A surface that mixes charged side chains, exposed backbone and scattered nonpolar groups poses a problem of compensation: each polar group that a binder covers gives up water and needs a partner in return. The site considered here, on a Zn-ribbon motif protein, was such a surface, and the binder was a 94-residue miniprotein. Every structure and outcome that follows was computed, and none was measured.

Target sequence: MAKPNKKGPTKTVDVLCAGCKTQLFKYRKGGKGALVKCFKERITKDFTNEPCICPQCKVQFARDTLVRGTPAYKMIGGKVTAK

Starting binder: SRILRLLRILNYYLRRIYRNPKRSKKTARYYYNEFMKTTYSLKKQTKKEKNKKLKIKLIRLIKIFKKIKFKTLYKKRKIAKIYIKKIKIVIKIQ

Folding the sequences together gives this model.
């Protein structure tokens, strides 16, 4: 009984650097609220080079952390938008 | 499930190790180290797995991942692709 969960938490969004608008991730977002964290398991495409650093403007947009034991990027307020 | 999450995290890291002119070798090694840590977490969770057929497949996968060297994943794109496919097959069984 193998199946991927195609209905997942919700929709895929584009995560952008707030300052320069460069795309950082494609992400399967789980709710309607602000993007406070990105679980690594839900990142479908990663456009960054160095972790947590915008590849264009080099601003740090997140911290690499565990959220309740799950690997995630904790977003720094005001540094990202989701579209 | 926790095993499903760990498998998806392993695939995320596997996509980040292969050499990339925009990414330093140190950054690739960081993703390799995280891949190895995640493999150990999968091993611990696999000891708890009750589904014998799934457990056997996970044990085989873990043995491969524990032996794979950074240099192999960094230099050989096809090896990472093979392992990503193997993980996807195990995910589909769940």
């Amino acid at each position: 009984m193998a199946k991927p969960n195609k209905k997942g938490p919700t929709k895929t969004v584009d995560v952008l650097c707030a300052g320069c608008k460069t795309q950082l991730f494609k992400y399967r977002k789980g709710g309607k609220g602000a993007l406070v964290k990105c679980f690594k398991e839900r990142i479908t495409k990663d456009f960054t080079n160095e972790p947590c650093i915008c590849p264009q403007c080099k601003v740090q947009f997140a911290r690499d952390t565990l959220v309740r034991g799950t690997p995630a990027y904790k977003m720094i307020g005001g540094k990202v938008t989701a579209k | 499930s926790r095993i499903l999450r760990l498998l998806r995290i392993l695939n995320y890291y596997l996509r980040r190790i292969y050499r990339n002119p925009k990414r330093s070798k140190k950054t690739a090694r960081y993703y390799y180290n995280e891949f190895m840590k995640t493999t150990y977490s999968l091993k611990k969770q696999t000891k708890k797995e009750k589904n014998k057929k799934l457990k056997i497949k996970l044990i085989r996968l873990i043995k491969i991942f524990k032996k794979i060297k950074f240099k192999t994943l960094y230099k050989k794109r096809k090896i990472a692709k093979i392992y990503i496919k193997k993980i996807k097959i195990v995910i589909k069984i769940q």

In the starting model, the binder's first helix lay along the target's Lys40, Glu41, Ile43, Asp46 and Pro71. The loop after it reached the target's Asn49, and the second helix met the target's Glu50, Pro51 and Asp64. At each step the current lead was edited, and the result was compared with it.

The first step, S41Y in the binder's second helix, lowered predicted affinity. Neither the serine nor the tyrosine held a steady contact with the target, so the contacts did not explain the loss. The starting design remained the current lead.

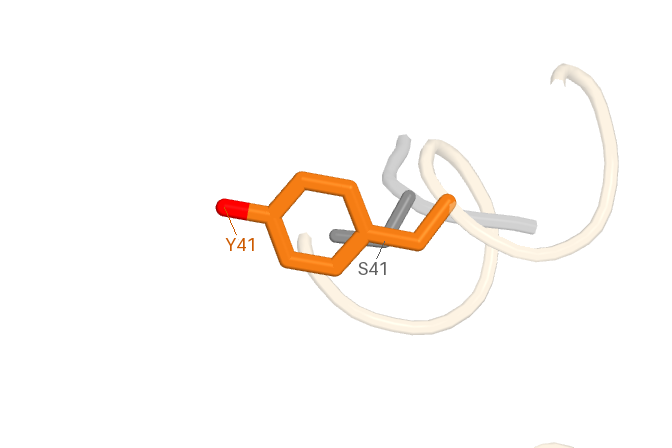
The S41Y edit, with the old side chain gray and the new one orange; target residues, blue in close-ups, are too distant to be drawn here. Here and below, any dashes link polar atoms that lie close in one sampled model; the text counts only contacts that most of the models share.

I9V and T39I together gave a better predicted binder, which became the current lead. In the first helix, Val9 rested against the target's Glu41 and Pro71 as isoleucine had, with one carbon fewer, and the neighboring Arg8 gained a salt bridge to that glutamate. Position 39, in the second helix, made no lasting contact before or after. The smaller residue may have let the helix settle more comfortably, although this step did not separate the two edits.

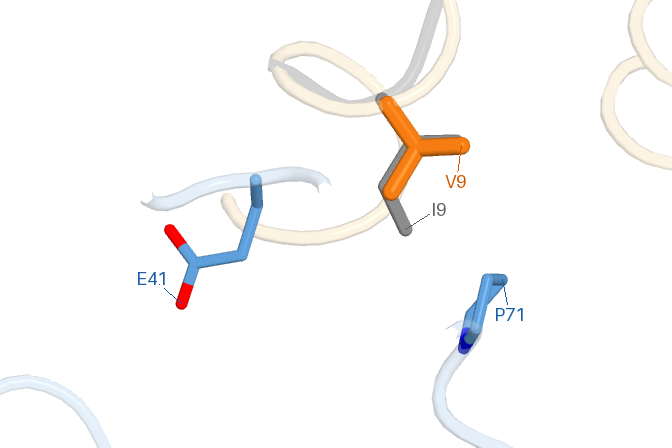
I9V beside the target's Glu41 and Pro71.

The next pair, L6Y and R16N, both in the first helix, was predicted to stabilize the complex and was carried forward. Tyr6 grazed the target's Gly69 and Pro71, where leucine had made no steady contact. Arg16 had formed a salt bridge with the target's Asp46 and hydrogen bonds to Thr48 and the nearby backbone, whereas Asn16 only brushed Asp46. However, the binder's loop residue Arg23 took over the salt bridge and a bond to the Thr48 backbone. One arginine apparently stood in for another, though neither edit could be credited alone.

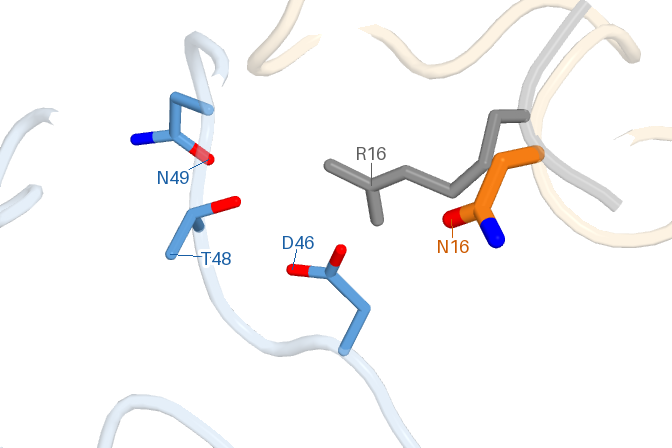
R16N with the target's Asp46, Thr48 and Asn49.

With R5E and Y12H in the first helix, predicted affinity fell sharply. Glu5 retained the arginine's hydrogen bond to the target's Thr70 but set a negative charge beside Glu41. His12 still lay against the target's Lys40, Ile43 and Asp46, yet lacked the tyrosine's hydrogen bonds to Asp46 and Tyr73. The binder's Arg15 and Arg23 lost their polar contacts too, while Asn16 gained a bond to Asp46. Charge repulsion and a disrupted polar network were both plausible causes.

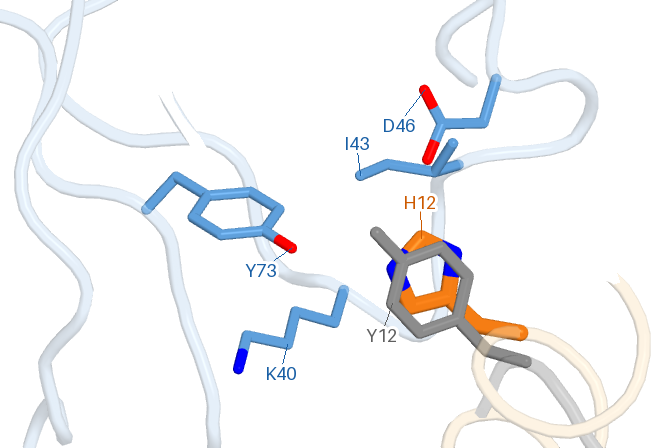
Y12H among the target's Lys40, Ile43, Asp46 and Tyr73.

R15T combined with Y30F was inferior by the score. Each edit removed a hydrogen bond. Thr15, in the first helix, no longer reached the backbone of the target's Ile43. Phe30, in the second, kept its ring against the target's Pro51 but had no hydroxyl to offer Asp64. Either loss could have been responsible.

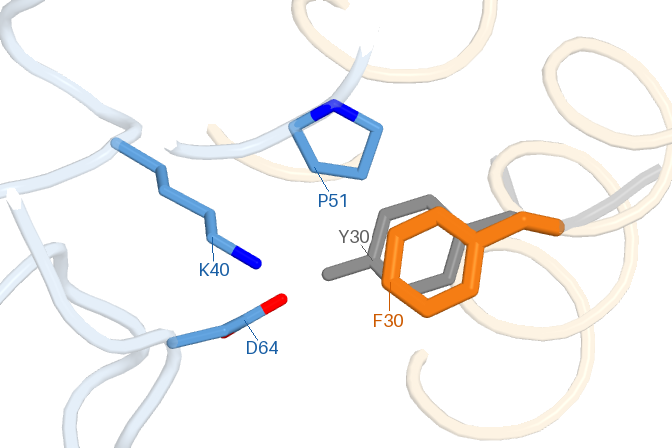
Y30F near the target's Lys40, Pro51 and Asp64.

The variant carrying R5M and Y30E was a poorer predicted binder. It adopted a different pose, in which Met5 lay against the target's Asp64 and Leu66, away from the arginine's partners Glu41 and Thr70. Glu30 left Pro51 and Asp64 for the target's N-terminal Met1 and Ala2. A carboxylate would be an unsuitable neighbor for Asp64, which may have encouraged the rearrangement.

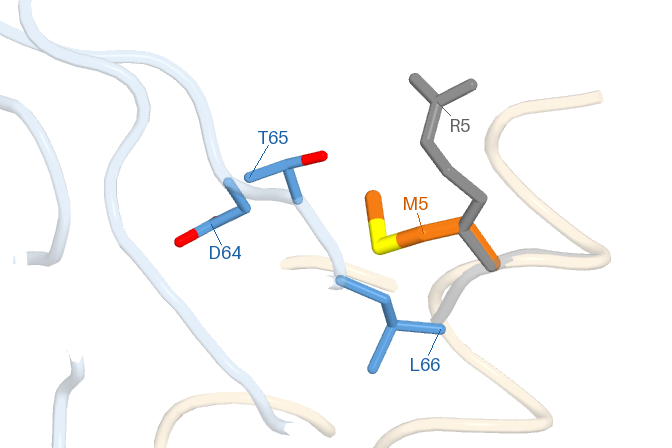
R5M with the target's Asp64, Thr65 and Leu66, the old binder laid onto the new pose.

R2Y and V9Y, both in the first helix, were predicted to destabilize the complex severely. The binder could no longer be placed with confidence, so no new contacts could be assigned. Arg2 had only skimmed the target's Arg68, whereas Val9 had sat directly against Glu41 and Pro71. Crowding by a ring at position 9 was a reasonable suspicion, but an unproven one.

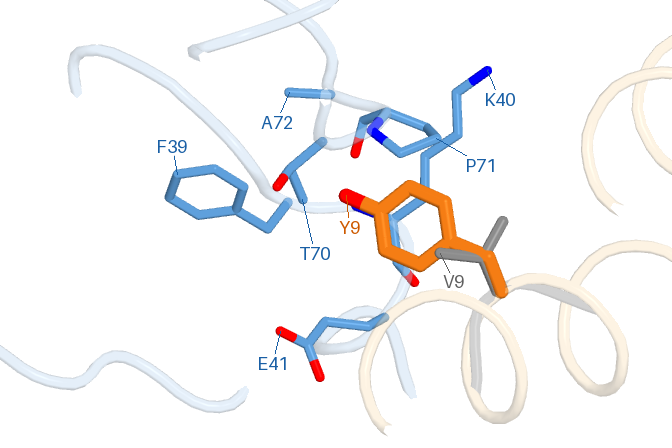
V9Y laid onto the earlier design's pose, with target residues including Lys40, Glu41, Thr70 and Pro71.

R15I alone left predicted affinity essentially unchanged and was not adopted. The hydrogen bond to the target's Ile43 backbone disappeared, and the binder's Tyr12 lay less closely against Asp46, while its Tyr6 gained a bond to the Gly69 backbone. Arg15 thus seemed dispensable. This shifted suspicion for the earlier R15T and Y30F result toward the missing hydroxyl at position 30, although threonine and isoleucine need not behave alike.

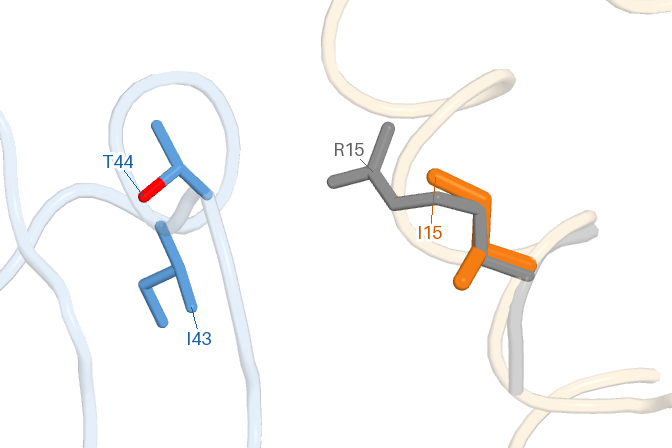
R15I near the target's Ile43 and Thr44.

S41Y was then tried on the current lead, where it raised predicted affinity and was kept. The ring now lay against the target's Leu66, a nonpolar strand residue with which serine had made no steady contact. In the binder's first helix, Arg2 and Tyr6 gained hydrogen bonds to the backbone of the target's Arg68 and Gly69, respectively, and Tyr6 settled against Pro71. The binder's Arg8 also lost its unfavorable closeness to the target's Arg28. The same edit had been detrimental in the starting design, so the intervening changes had presumably brought Leu66 within reach.

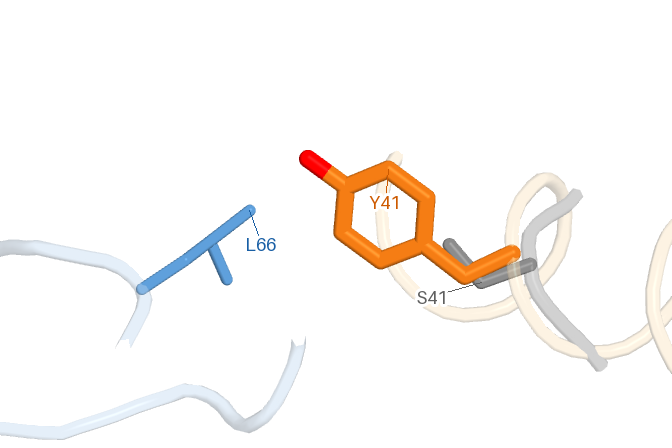
S41Y beside the target's Leu66.

Y41K produced a poorer predicted binder. The lysine made only glancing contact with the target's Leu66. A flexible chain ending in a charge probably covered the leucine less well than a broad aromatic ring.

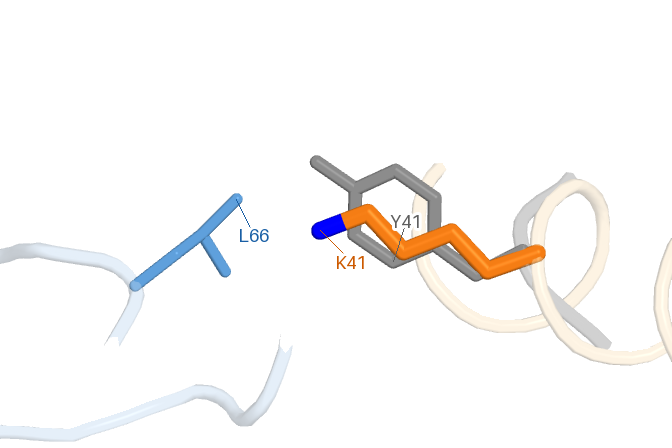
Y41K beside the target's Leu66.

When E34I was paired with Y41Q, the design was far inferior by the score. No reliable binding arrangement emerged. Glu34, in the binder's second helix, had been close to the like-charged Asp64 of the target, but any relief from removing it was not apparent. Losing the ring over Leu66 may have contributed, as may some effect of isoleucine on the helix itself.

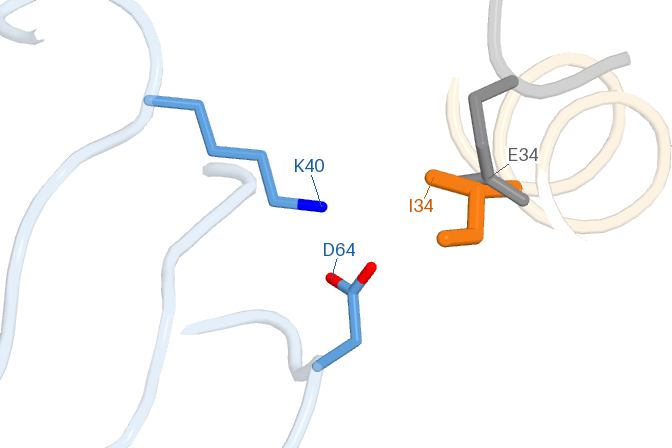
E34I near the target's Lys40 and Asp64.

R2Q with R23L made no appreciable difference to predicted affinity, and the current lead stood. Gln2 exchanged a hydrogen bond to the target's Arg68 backbone for one to Thr70. Leu23 gave up all the arginine's contacts with the target's Asp46, Thr48 and Asn49. Meanwhile, the binder's Asn20 bonded to the Thr48 backbone, its Asn16 moved against Asp46, and its Tyr12 against Tyr73. These gains may have offset the loss.

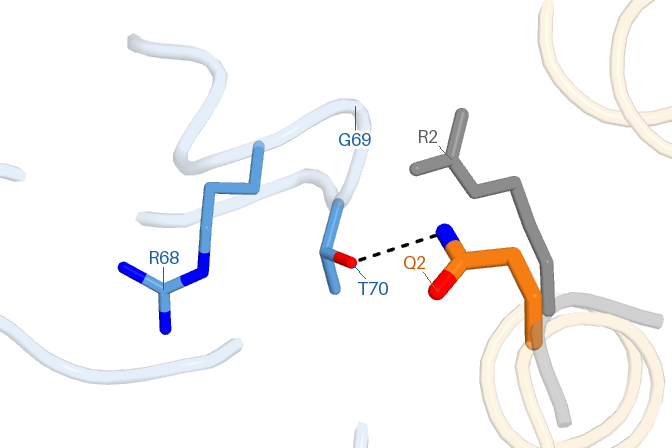
R2Q with the target's Arg68, Gly69 and Thr70.

A large drop in predicted affinity followed R8N and Y12M. Asn8 formed a hydrogen bond with the target's Glu41 in place of the salt bridge. Met12 kept contact with the target's Lys40 and Ile43, but lost Asp46 and the hydrogen bond to Tyr73. As with histidine, a residue lacking the tyrosine hydroxyl accompanied a heavy loss, though again a second edit had altered the charge beside Glu41.

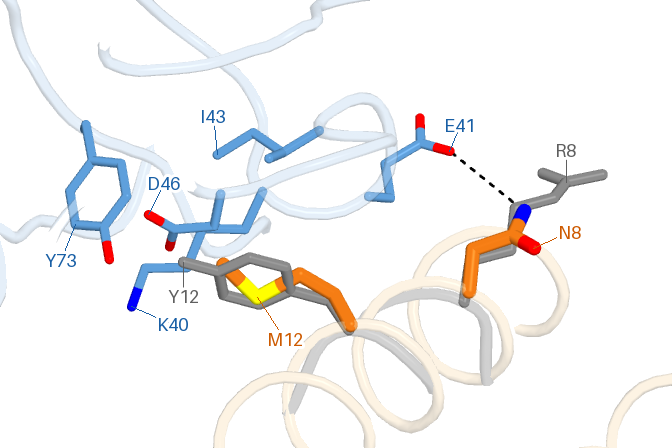
Y12M and R8N with the target's Lys40, Glu41, Ile43, Asp46 and Tyr73.

The loop edits K22N and R23Y were predicted to destabilize the complex. Asn22 lost the lysine's faint contact with the target's Asn49. Tyr23 still lay against Asn49, but made neither the Asp46 salt bridge nor the bond to the Thr48 backbone. The binder's Arg19 and Asn16 moved in on Asp46, apparently without making up the difference.

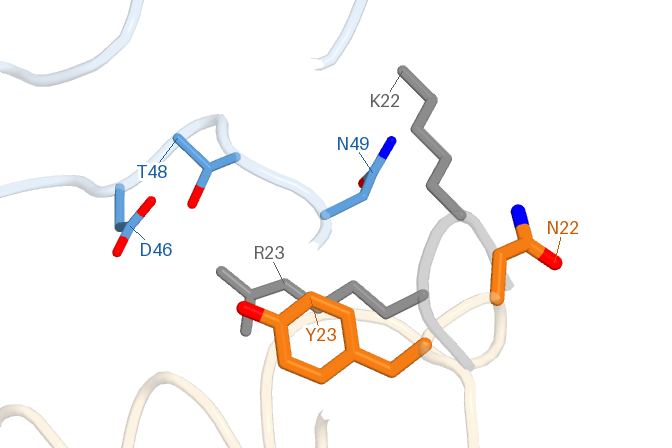
R23Y and K22N with the target's Asp46, Thr48 and Asn49.

R23K together with Y31V gave a much poorer predicted binder. Despite its positive charge, Lys23 did not reproduce the arginine's bonds and merely brushed the target's Asn49. In the second helix, Val31 lost the tyrosine's light contacts with the target's Asp46, Thr48, Pro51 and Tyr73. The binder's Thr27 also lost its hydrogen bond to the Asn49 backbone, while Asn16 gained one to Asp46. Several small contacts may have been supporting one another here.

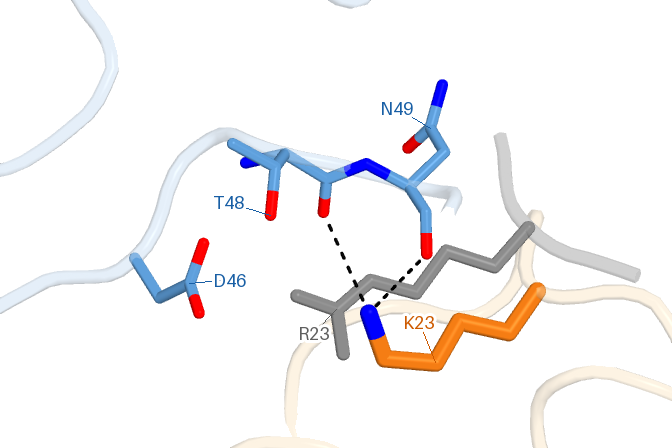
R23K near the target's Asp46, Thr48 and Asn49.

Predicted affinity was much lower with K22I and T27I. Ile22 lay against the target's Asn49, and Ile27, in the second helix, against Glu50 and Pro51, but the hydrogen bond from Thr27 to the Asn49 backbone was gone. Added nonpolar contact seemed a poor exchange for a satisfied backbone group on this largely polar loop.

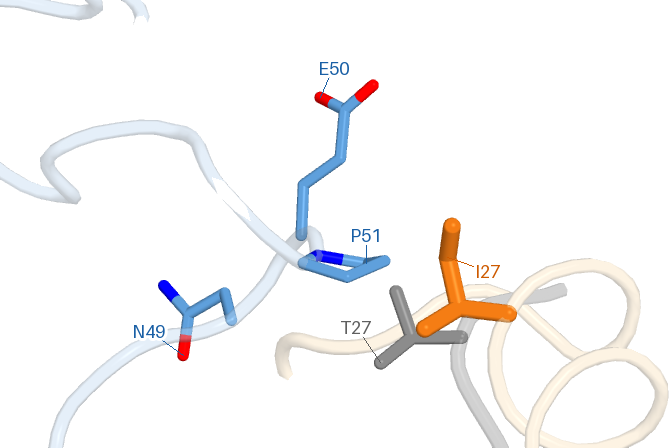
T27I against the target's Asn49, Glu50 and Pro51.

V9W and T27Y left the design far inferior by the score. The prediction yielded no trustworthy placement of the binder. Both edits put large rings where small residues had met the target, Val9 at Glu41 and Pro71 and Thr27 at the Asn49 backbone. Steric crowding at either position could have accounted for the result.

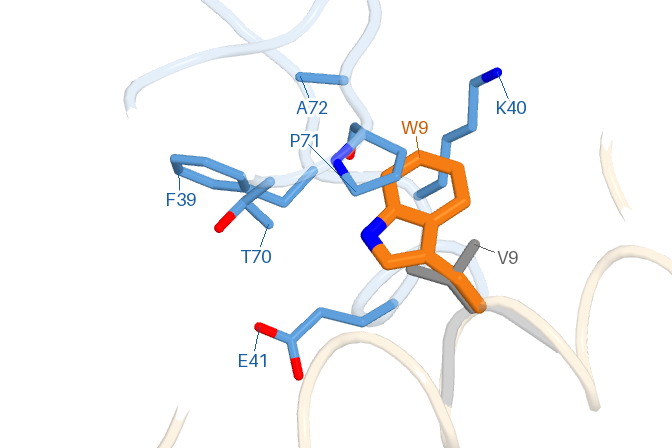
V9W laid onto the earlier design's pose, with target residues including Lys40, Glu41, Thr70 and Pro71.

The single edit R23S was predicted to destabilize the complex. Ser23 bonded to the backbone of the target's Asn49, and the binder's Arg19 took up bonds to the Asp46 and Thr48 backbone, but the salt bridge was not replaced. This isolated a contribution from Arg23, although the earlier even result with R2Q and R23L suggested that other changes could compensate for its absence.

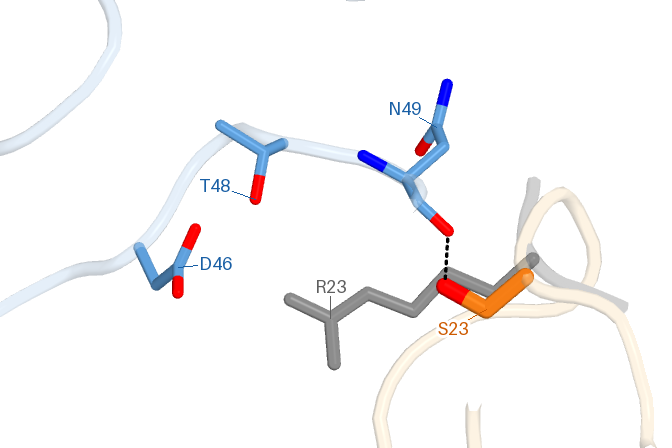
R23S with the target's Asp46, Thr48 and Asn49.

V9I, which restored the original residue, lowered predicted affinity. Isoleucine touched the target's Glu41 and Pro71 just as valine had, but the binder's Arg2 and Tyr6 lost their bonds to the Arg68 and Gly69 backbone, and Tyr6 came away from Pro71. One extra carbon seemed enough to hold the start of the helix off the target, consistent with the results for tyrosine and tryptophan at this position.

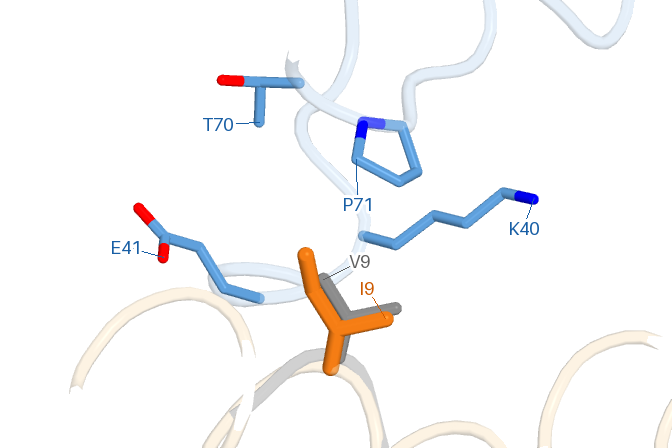
V9I beside the target's Lys40, Glu41, Thr70 and Pro71.

The best design overall therefore carried L6Y, I9V, R16N, T39I and S41Y. It was a far better predicted binder than the starting design, and its interface was modelled with confidence.

Final binder: SRILRYLRVLNYYLRNIYRNPKRSKKTARYYYNEFMKTIYYLKKQTKKEKNKKLKIKLIRLIKIFKKIKFKTLYKKRKIAKIYIKKIKIVIKIQ

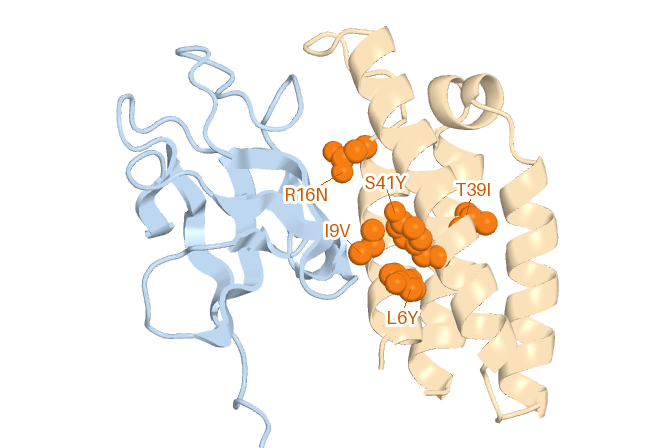
The whole final complex, with the target pale blue, the binder pale orange and the side chains that differ from the start as orange spheres.

On the binder's first helix, the predictions favored a small valine at position 9 against the target's Glu41 and Pro71, flanked by Arg5 and Arg8 at the glutamate and by Tyr6 at Gly69 and Pro71. They favored tyrosine at position 12, where the ring covered the target's Lys40 and Ile43 and the hydroxyl reached Asp46 and Tyr73. Tyr13 also engaged Lys40 but was never varied, while Arg15 was replaceable. In the binder's loop and second helix, the preferred residues were Arg23 for the target's Asp46 and Thr48, a small polar Thr27 for the Asn49 backbone, Tyr30 for Pro51 and Asp64, and Tyr41 for Leu66, provided that it could reach.

The predictions disfavored anything larger than valine at position 9, new acidic residues facing the target's Glu41 or Asp64, bulky replacements for Thr27, and loss of the hydroxyl at Tyr12 or Tyr30. Only the preferences at positions 9, 23 and 41 and the tolerance at position 15 rested on single edits; the rest were inferred from pairs.